How does a binder grip a surface that carries both kinds of charge, with greasy patches in between? This site on ThiS, a bacterial thiamine biosynthesis protein, sets a glutamate-rich strand beside a helix that ends near an arginine and a lysine. Covering any of these charged groups strips away water, and the binder has to offer something in return.

The target sequence: MPIKVILSSTLRKYVPGYDPIKGLEMEVEEGTTLKDVMVRLKIPEKDIKIAMVNGVRVRLNKKLEGNERIGLFPAVGGG

The starting binder, a nanobody: QVQLQESGGGLVQPGGSLRLSCAASGRTSGALDMSWFRQAPGKEREFVATADLIDGSTFYADSVQGRFTVSRDNAKNTVYLQMNSLKPEDTAVYYCAILIRLRRNTLRDYWGQGTQVTVSS

A model of the two together, with the target as the first chain:
């Protein structure tokens, strides 16, 4: 099932060649959670302040249904 | 397209060892890593270990650090999970996954069917 991952700020370092205009497309299996996506991208949980699915803030155990737009926002000082 | 085949699961007593294998076939060019996950009944699927196929580094979940070792056989497109000092809490279906870069902004994730590991006296 397809998803799009939008990385903000310093999180882009985890995906070399990240295109901020197109975002990152991923094909994932059913039952995949947002935490699974972070693990696959090697993004430490401690680096995430806010996770959103289709513009709604979610917990990392959110199960994905396909065709979501995922936003990950870093834990940076002064936010 | 890629197919993954896990093997090596079984029944083992606490303190025992098992070695899981994951063989990848098909078009594996662009592979970034191969990883192990597990899912126990009634629980969320959890990360176990990753072997980075580009730089050779490995990464483990805290719950298995020091007991499990992931390794790769480059000639056979195969990744192994050596599981030592097994505990009942390690009982789960173990899944192999491979992450492939199709192009600069597109990744694809492939998963195997899983192999059962049961740690019980």
């Amino acid at each position: 099932m397809p998803i799009k991952v939008i990385l903000s700020s310093t999180l882009r370092k985890y995906v070399p060649g990240y295109d901020p205009i197109k975002g990152l497309e991923m094909e994932v299996e059913e039952g995949t959670t947002l935490k699974d996506v972070m693990v696959r991208l090697k993004i430490p949980e401690k680096d995430i302040k806010i996770a959103m699915v289709n513009g709604v803030r979610v917990r990392l155990n959110k199960k994905l249904e396909g065709n979501e737009r995922i936003g990950l926002f870093p834990a940076v000082g002064g936010g | 397209q890629v197919q993954l085949q896990e093997s090596g699961g079984g029944l083992v007593q606490p303190g025992g060892s098992l070695r899981l294998s994951c063989a990848a076939s098909g078009r594996t060019s662009g592979a970034l890593d191969m990883s192990w996950f597990r899912q126990a009944p009634g629980k969320e699927r959890e990360f176990v270990a990753t072997a980075d196929l580009i730089d050779g580094s490995t990464f483990y979940a805290d719950s298995v650090q020091g007991r499990f070792t992931v390794s790769r056989d480059n000639a056979k497109n195969t990744v192994y999970l050596q599981m030592n000092s097994l505990k009942p809490e390690d009982t789960a279906v173990y899944y192999c996954a491979i992450l492939i870069r199709l192009r600069r902004n597109t990744l694809r994730d492939y998963w195997g069917q899983g192999t059962q590991v049961t740690v019980s006296s």

Every structure and outcome here is computed, so the effects, however plausible, remain unmeasured predictions. Residues are numbered sequentially along each chain, with no antibody scheme. Each variant is built on the best design so far, called the reference, and compared with it.

Is D33→N + L107→M deleterious to binding of the target?

Result: No, it is predicted to be highly advantageous, and it becomes the reference. In CDR1, D33 forms salt bridges with target R40 and K42, whereas neutral N33 hydrogen-bonds to the side chain and backbone of R40. In CDR3, M107 keeps the backbone pairing with target E25 and E27 and the contact with L24, but trades M26 for L41. Flexible methionine may fit this hydrophobic patch better, though neither mutation can be credited separately.

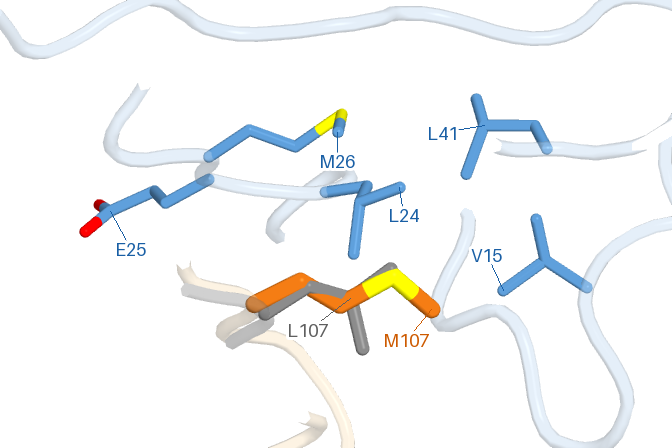
L107→M near target L24, M26 and L41, with the old side chain gray, the new one orange and the target's residues blue. Only one of the repeated predictions is pictured each time, with dashes for its possible hydrogen bonds; the text counts only contacts that most of the models share.

What does A97→V mean for target engagement?

Result: Weaker predicted engagement. At the base of CDR3, A97 makes a backbone hydrogen bond to target R40, and valine rests against that arginine instead. Among other shifts, binder R45 loses its salt bridge to target D36, while binder E44 gains one to target K63. The branched side chain may nudge the partners out of alignment.

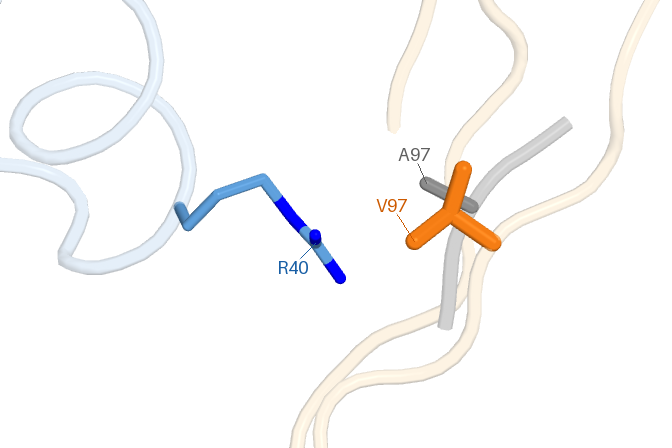
A97→V beside target R40.

Is the D52→Q + T106→R version a better binder than the reference?

Result: No, it is predicted to be far poorer. In the reference, D52 in CDR2 forms a salt bridge with target K42, and T106 in CDR3 grazes target L24 and E25. The variant cannot be placed reliably on the target. Losing the charge at 52 is a plausible cause, but the arginine may contribute.

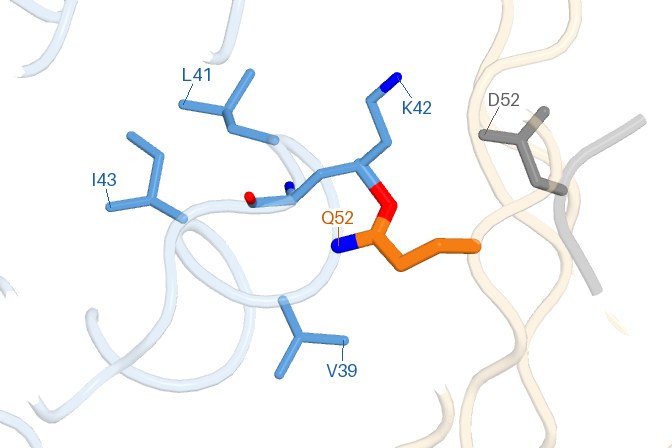
D52→Q with target V39, L41, K42 and I43.

How does S35→D + D109→R compare with the reference in affinity?

Result: Its predicted affinity falls far short. Both original residues hold target R40, S35 in CDR1 by a hydrogen bond and D109 in CDR3 by a salt bridge. No dependable arrangement emerges for the variant. Arginine at 109 would face another positive charge, which may be too much for the new aspartate to offset.

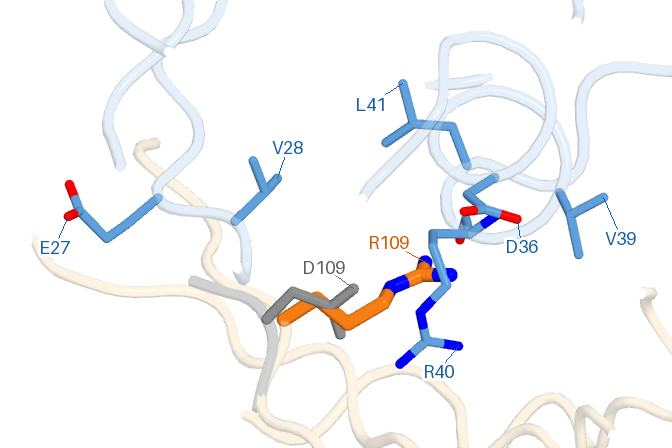
D109→R laid onto the earlier design's pose, near target E27, D36 and R40.

Does D52→S + D109→Y do anything to binding at all?

Result: Yes, it greatly weakens predicted binding. These mutations remove the acids that pair with target K42 and R40, respectively, and the binder's position becomes uncertain. Serine and tyrosine can hydrogen-bond, but a hydroxyl is probably a poor substitute for a negative charge here.

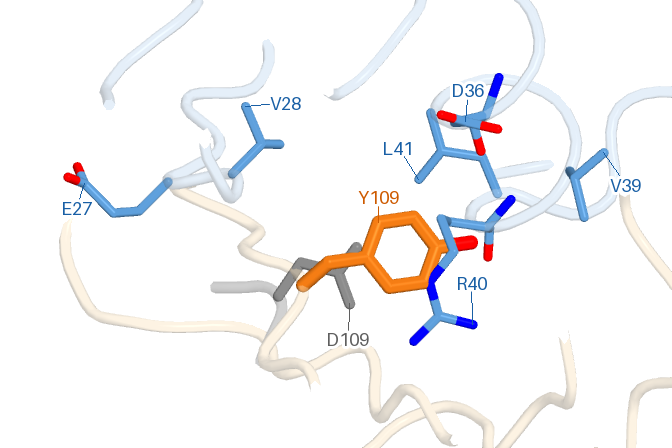
D109→Y overlaid on the earlier design's pose, near target E27, D36 and R40.

Does T106→Y harm binding?

Result: No, it is predicted to help, and it is carried into the reference. Where threonine only brushes target L24 and E25, tyrosine lies against E25 and E27. Alternate side chains on a strand point the same way, so a broad ring can plausibly cover the carbon stems of both glutamates while leaving their charged tips in water.

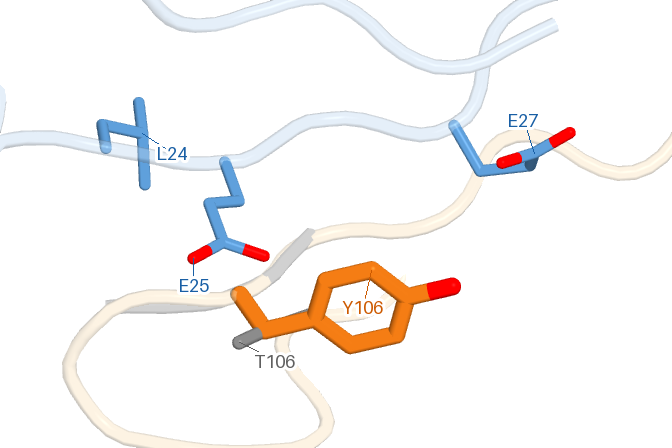
T106→Y beside target L24, E25 and E27.

What should we expect of I98→G + Y106→L?

Result: Much weaker engagement is predicted. Position 98 in CDR3 has only marginal contact with target R40 before and after, while L106 keeps target E25 but lets go of E27. Leucine's smaller surface may matter, and glycine may loosen the loop, but this variant cannot separate the two effects.

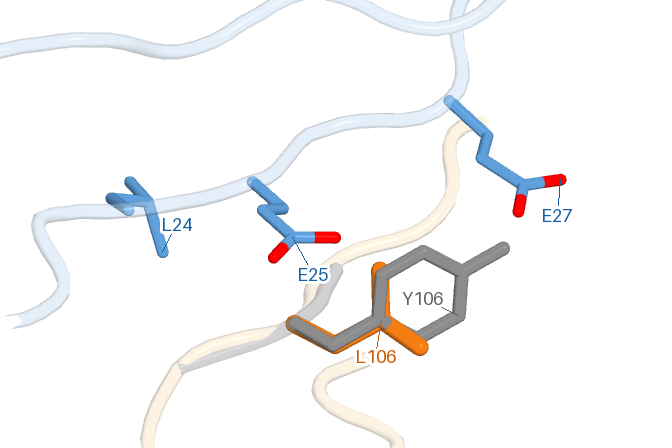
Y106→L beside target L24, E25 and E27.

Does N33→F make a better binder than the reference?

Result: No, a far poorer one is predicted, with no trustworthy placement on the target. Binder N33 hydrogen-bonds to target R40 and its backbone. Phenylalanine has no polar group to do that job and is much larger, so lost bonds and crowding are both possible causes.

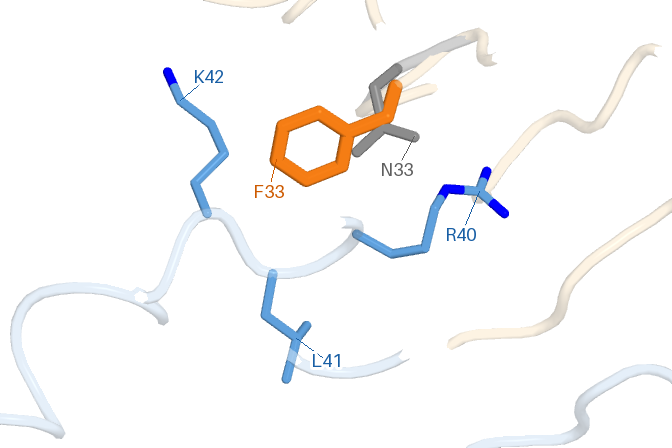
N33→F laid onto the earlier design's pose, with target R40, L41 and K42.

Where does R104→D + D109→Y stand against the reference?

Result: It falls far short in computed affinity, and its binding geometry is unresolved. In the reference, CDR3 residue R104 hydrogen-bonds to the backbone of target G17 and leans on D19, which could repel an aspartate. Tyrosine at 109 again removes a charged partner of target R40. Either change could be responsible.

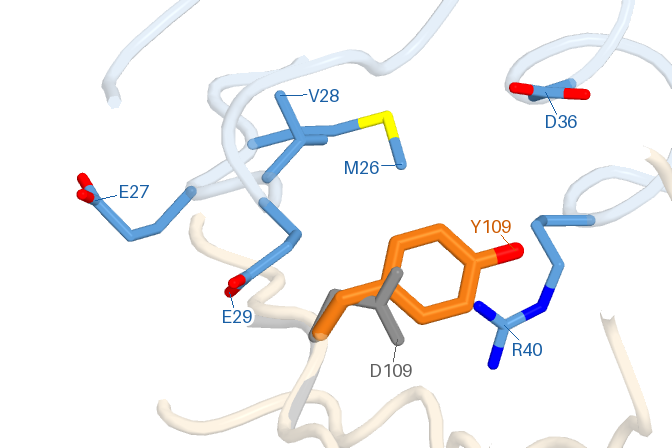
D109→Y overlaid on the earlier design's pose, near target E27, E29 and R40.

Does Y106→D have any effect on binding?

Result: Yes, predicted binding weakens sharply, and the binder finds no convincing position. The mutation swaps the ring lying across target E25 and E27 for a short acid. Repulsion from those glutamates, on top of the lost surface, is the likely explanation.

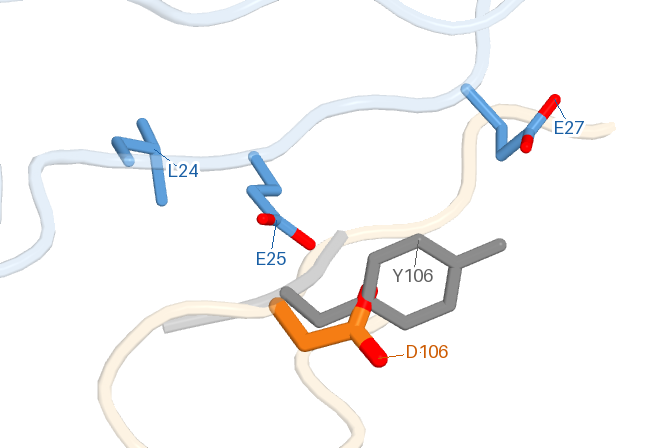
Y106→D with target L24, E25 and E27.

Is D52→S deleterious on its own?

Result: Yes, it is predicted to be severely so. Serine still touches target K42, but the salt bridge is gone, and no other contact changes. This points to the negative charge as the valuable feature of binder position 52.

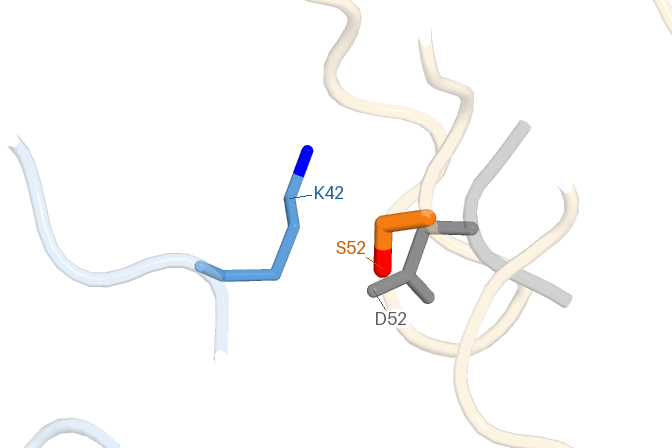
D52→S beside target K42.

What is the consequence of R101→K for engagement?

Result: Engagement is expected to weaken. R101 in CDR3 hydrogen-bonds to the backbone of target P16, which lysine hardly reaches. Other contacts shift, with binder N105 picking up target D19, but they do not make up the difference. Since the charge is unchanged, arginine's length and hydrogen-bonding geometry seem to be what counts.

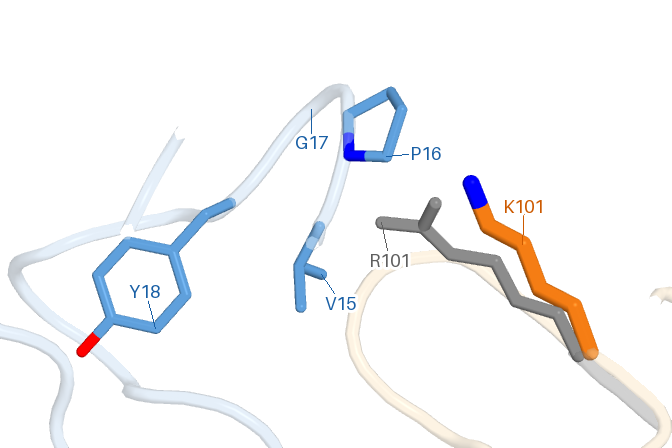
R101→K near target V15, P16, G17 and Y18.

Is the A97→W version a better binder than the reference?

Result: No, it is modelled as far poorer and cannot be positioned with confidence. In this reference, binder A97 sits just within reach of target R40. Both valine and tryptophan do worse than alanine, the larger by more, which suggests there is little spare room.

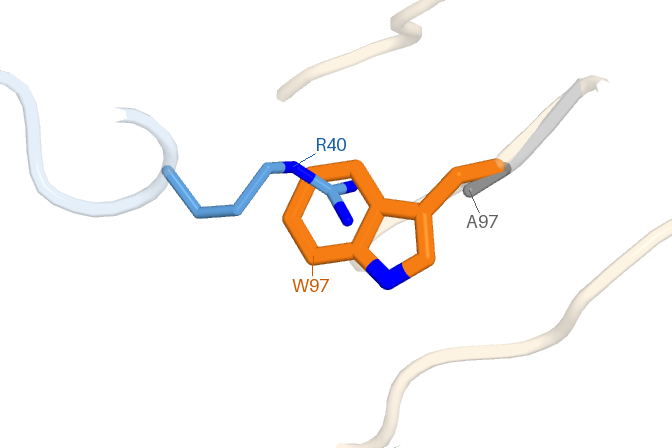
A97→W laid onto the earlier design's pose, beside target R40.

How does the affinity of Y106→E + R108→V compare?

Result: It is predicted to fall far below the reference, with no reliable bound arrangement. Binder Y106 covers target E25 and E27, and its CDR3 neighbor R108 also rests on E27. Adding an acid while removing a base probably makes the loop too negative for this strand.

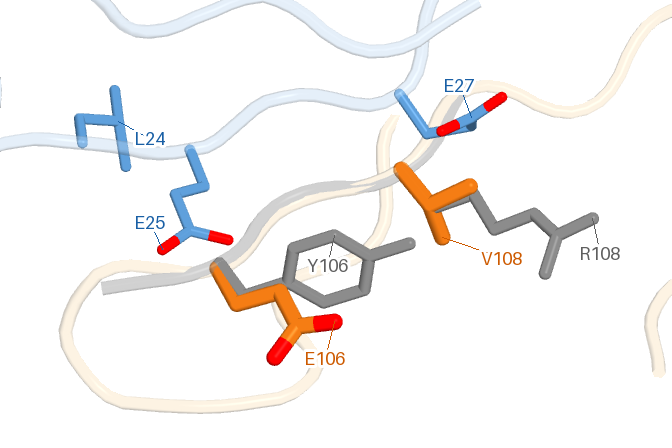
Y106→E + R108→V overlaid on the earlier design's pose, with target L24, E25 and E27.

Does D55→E change binding at all?

Result: Not really; it is predicted to be neutral, and the reference stays. D55 in CDR2 has a salt bridge to target K42, while the longer glutamate makes no lasting contact. That lysine still has binder D52, which may explain why this bridge is dispensable.

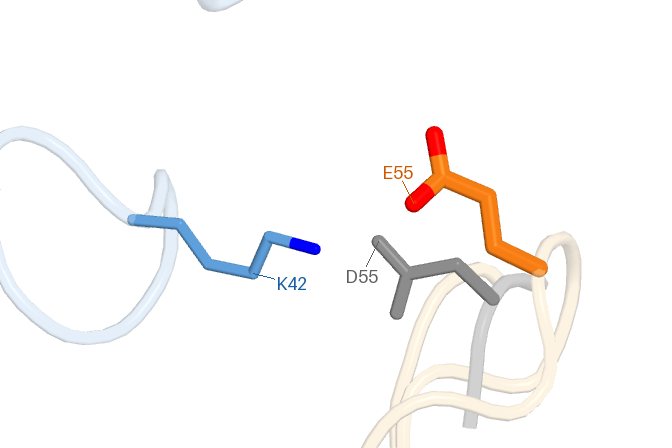
D55→E beside target K42.

Is R104→S detrimental to binding?

Result: No, the computed effect is neutral, and R104 is kept. Serine gives up the contacts with target G17 and D19 at no evident cost, so they seem to add little. The earlier loss with R104→D + D109→Y therefore more likely comes from the new acid or from position 109.

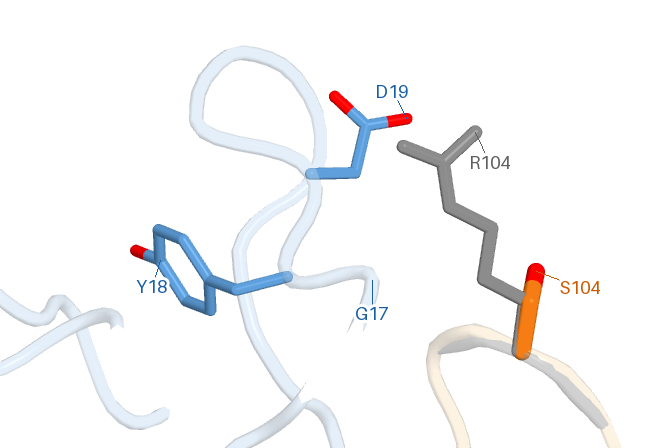
R104→S near target G17, Y18 and D19.

What does Y110→R do to target engagement?

Result: Stronger engagement is predicted, and this variant becomes the reference. Y110 in CDR3 has no consistent target contact, but arginine forms a salt bridge with target E29. Nearby contacts also rearrange, with binder A97 regaining its backbone hydrogen bond to target R40. The gain plausibly comes from giving an unused position a charge that complements the acidic stretch.

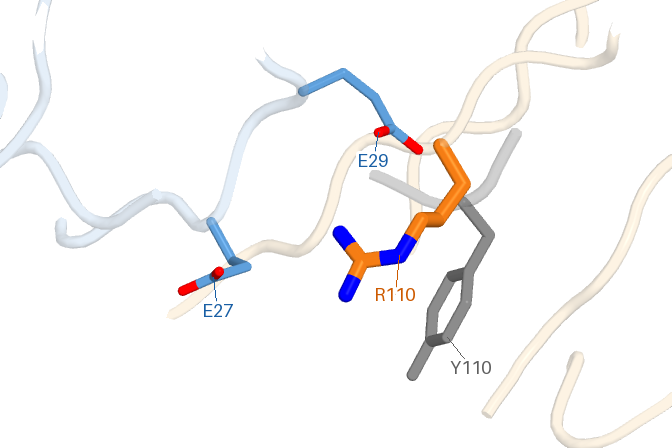
Y110→R with target E27 and E29.

Is the L99→A version the better binder?

Result: No, it is predicted to be much poorer. L99 in CDR3 presses against target R40, while alanine only skims it. New hydrogen bonds appear elsewhere, including one from binder Y106 to target E27, without rescuing the variant. Leucine probably supplies a nonpolar wall for the arginine's long side chain.

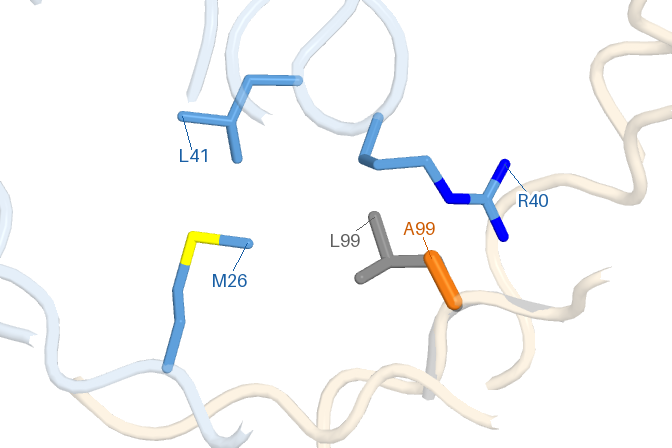
L99→A near target M26, R40 and L41.

How does M107→F measure up to the reference?

Result: It matches the reference closely in predicted affinity, so methionine stays. Phenylalanine preserves the backbone pairing and the contacts with target L24 and L41, and also reaches V15. Binder Y106, R108 and R110 gain polar contacts with target E27. The contacts do not explain why these additions bring no benefit.

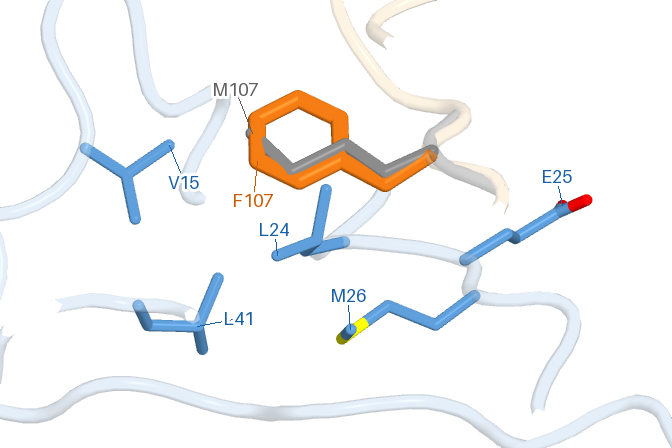
M107→F among target V15, L24, M26 and L41.

The best design overall carries D33→N + T106→Y + L107→M + Y110→R. It is predicted to bind far better than the starting nanobody, and its interface is modelled with confidence.

Its sequence: QVQLQESGGGLVQPGGSLRLSCAASGRTSGALNMSWFRQAPGKEREFVATADLIDGSTFYADSVQGRFTVSRDNAKNTVYLQMNSLKPEDTAVYYCAILIRLRRNYMRDRWGQGTQVTVSS

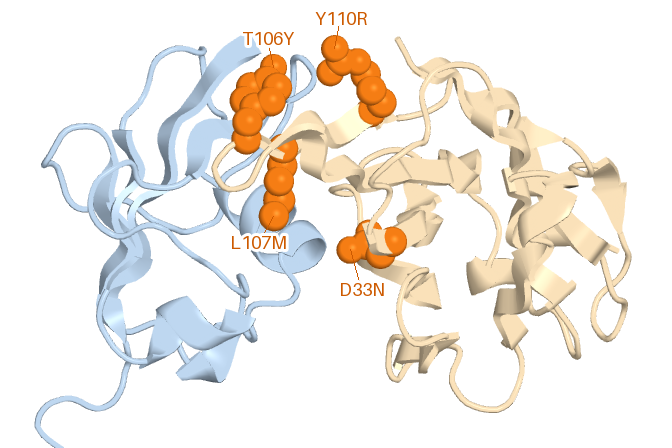
The final complex, with the target pale blue, the binder pale orange and the side chains that differ from the start as orange spheres.

So what does this target want? At its basic patch, the predictions favor surrounding target R40 with mixed chemistry: hydrogen bonds from binder N33 and S35, a small residue at 97, a leucine-sized hydrophobe at 99 and an acid at 109. The case for 35 and 109 is less direct, because they change only alongside other mutations. Target K42 is best served by an acid at binder position 52.

Along the target's acidic strand, the predictions favor a CDR3 that pairs backbone to backbone through positions 105, 107 and 109. Tyrosine suits 106, methionine or phenylalanine suits 107, and arginines at 101 and 110 reach target P16 and E29, respectively. Binder positions 55 and 104 look more forgiving, accepting glutamate and serine. The changes to avoid, by these predictions, are bulk at 33 or 97, a trimmed side chain at 99, lysine at 101, an acid at 106, and loss of the negative charge at 52 or, probably, 109.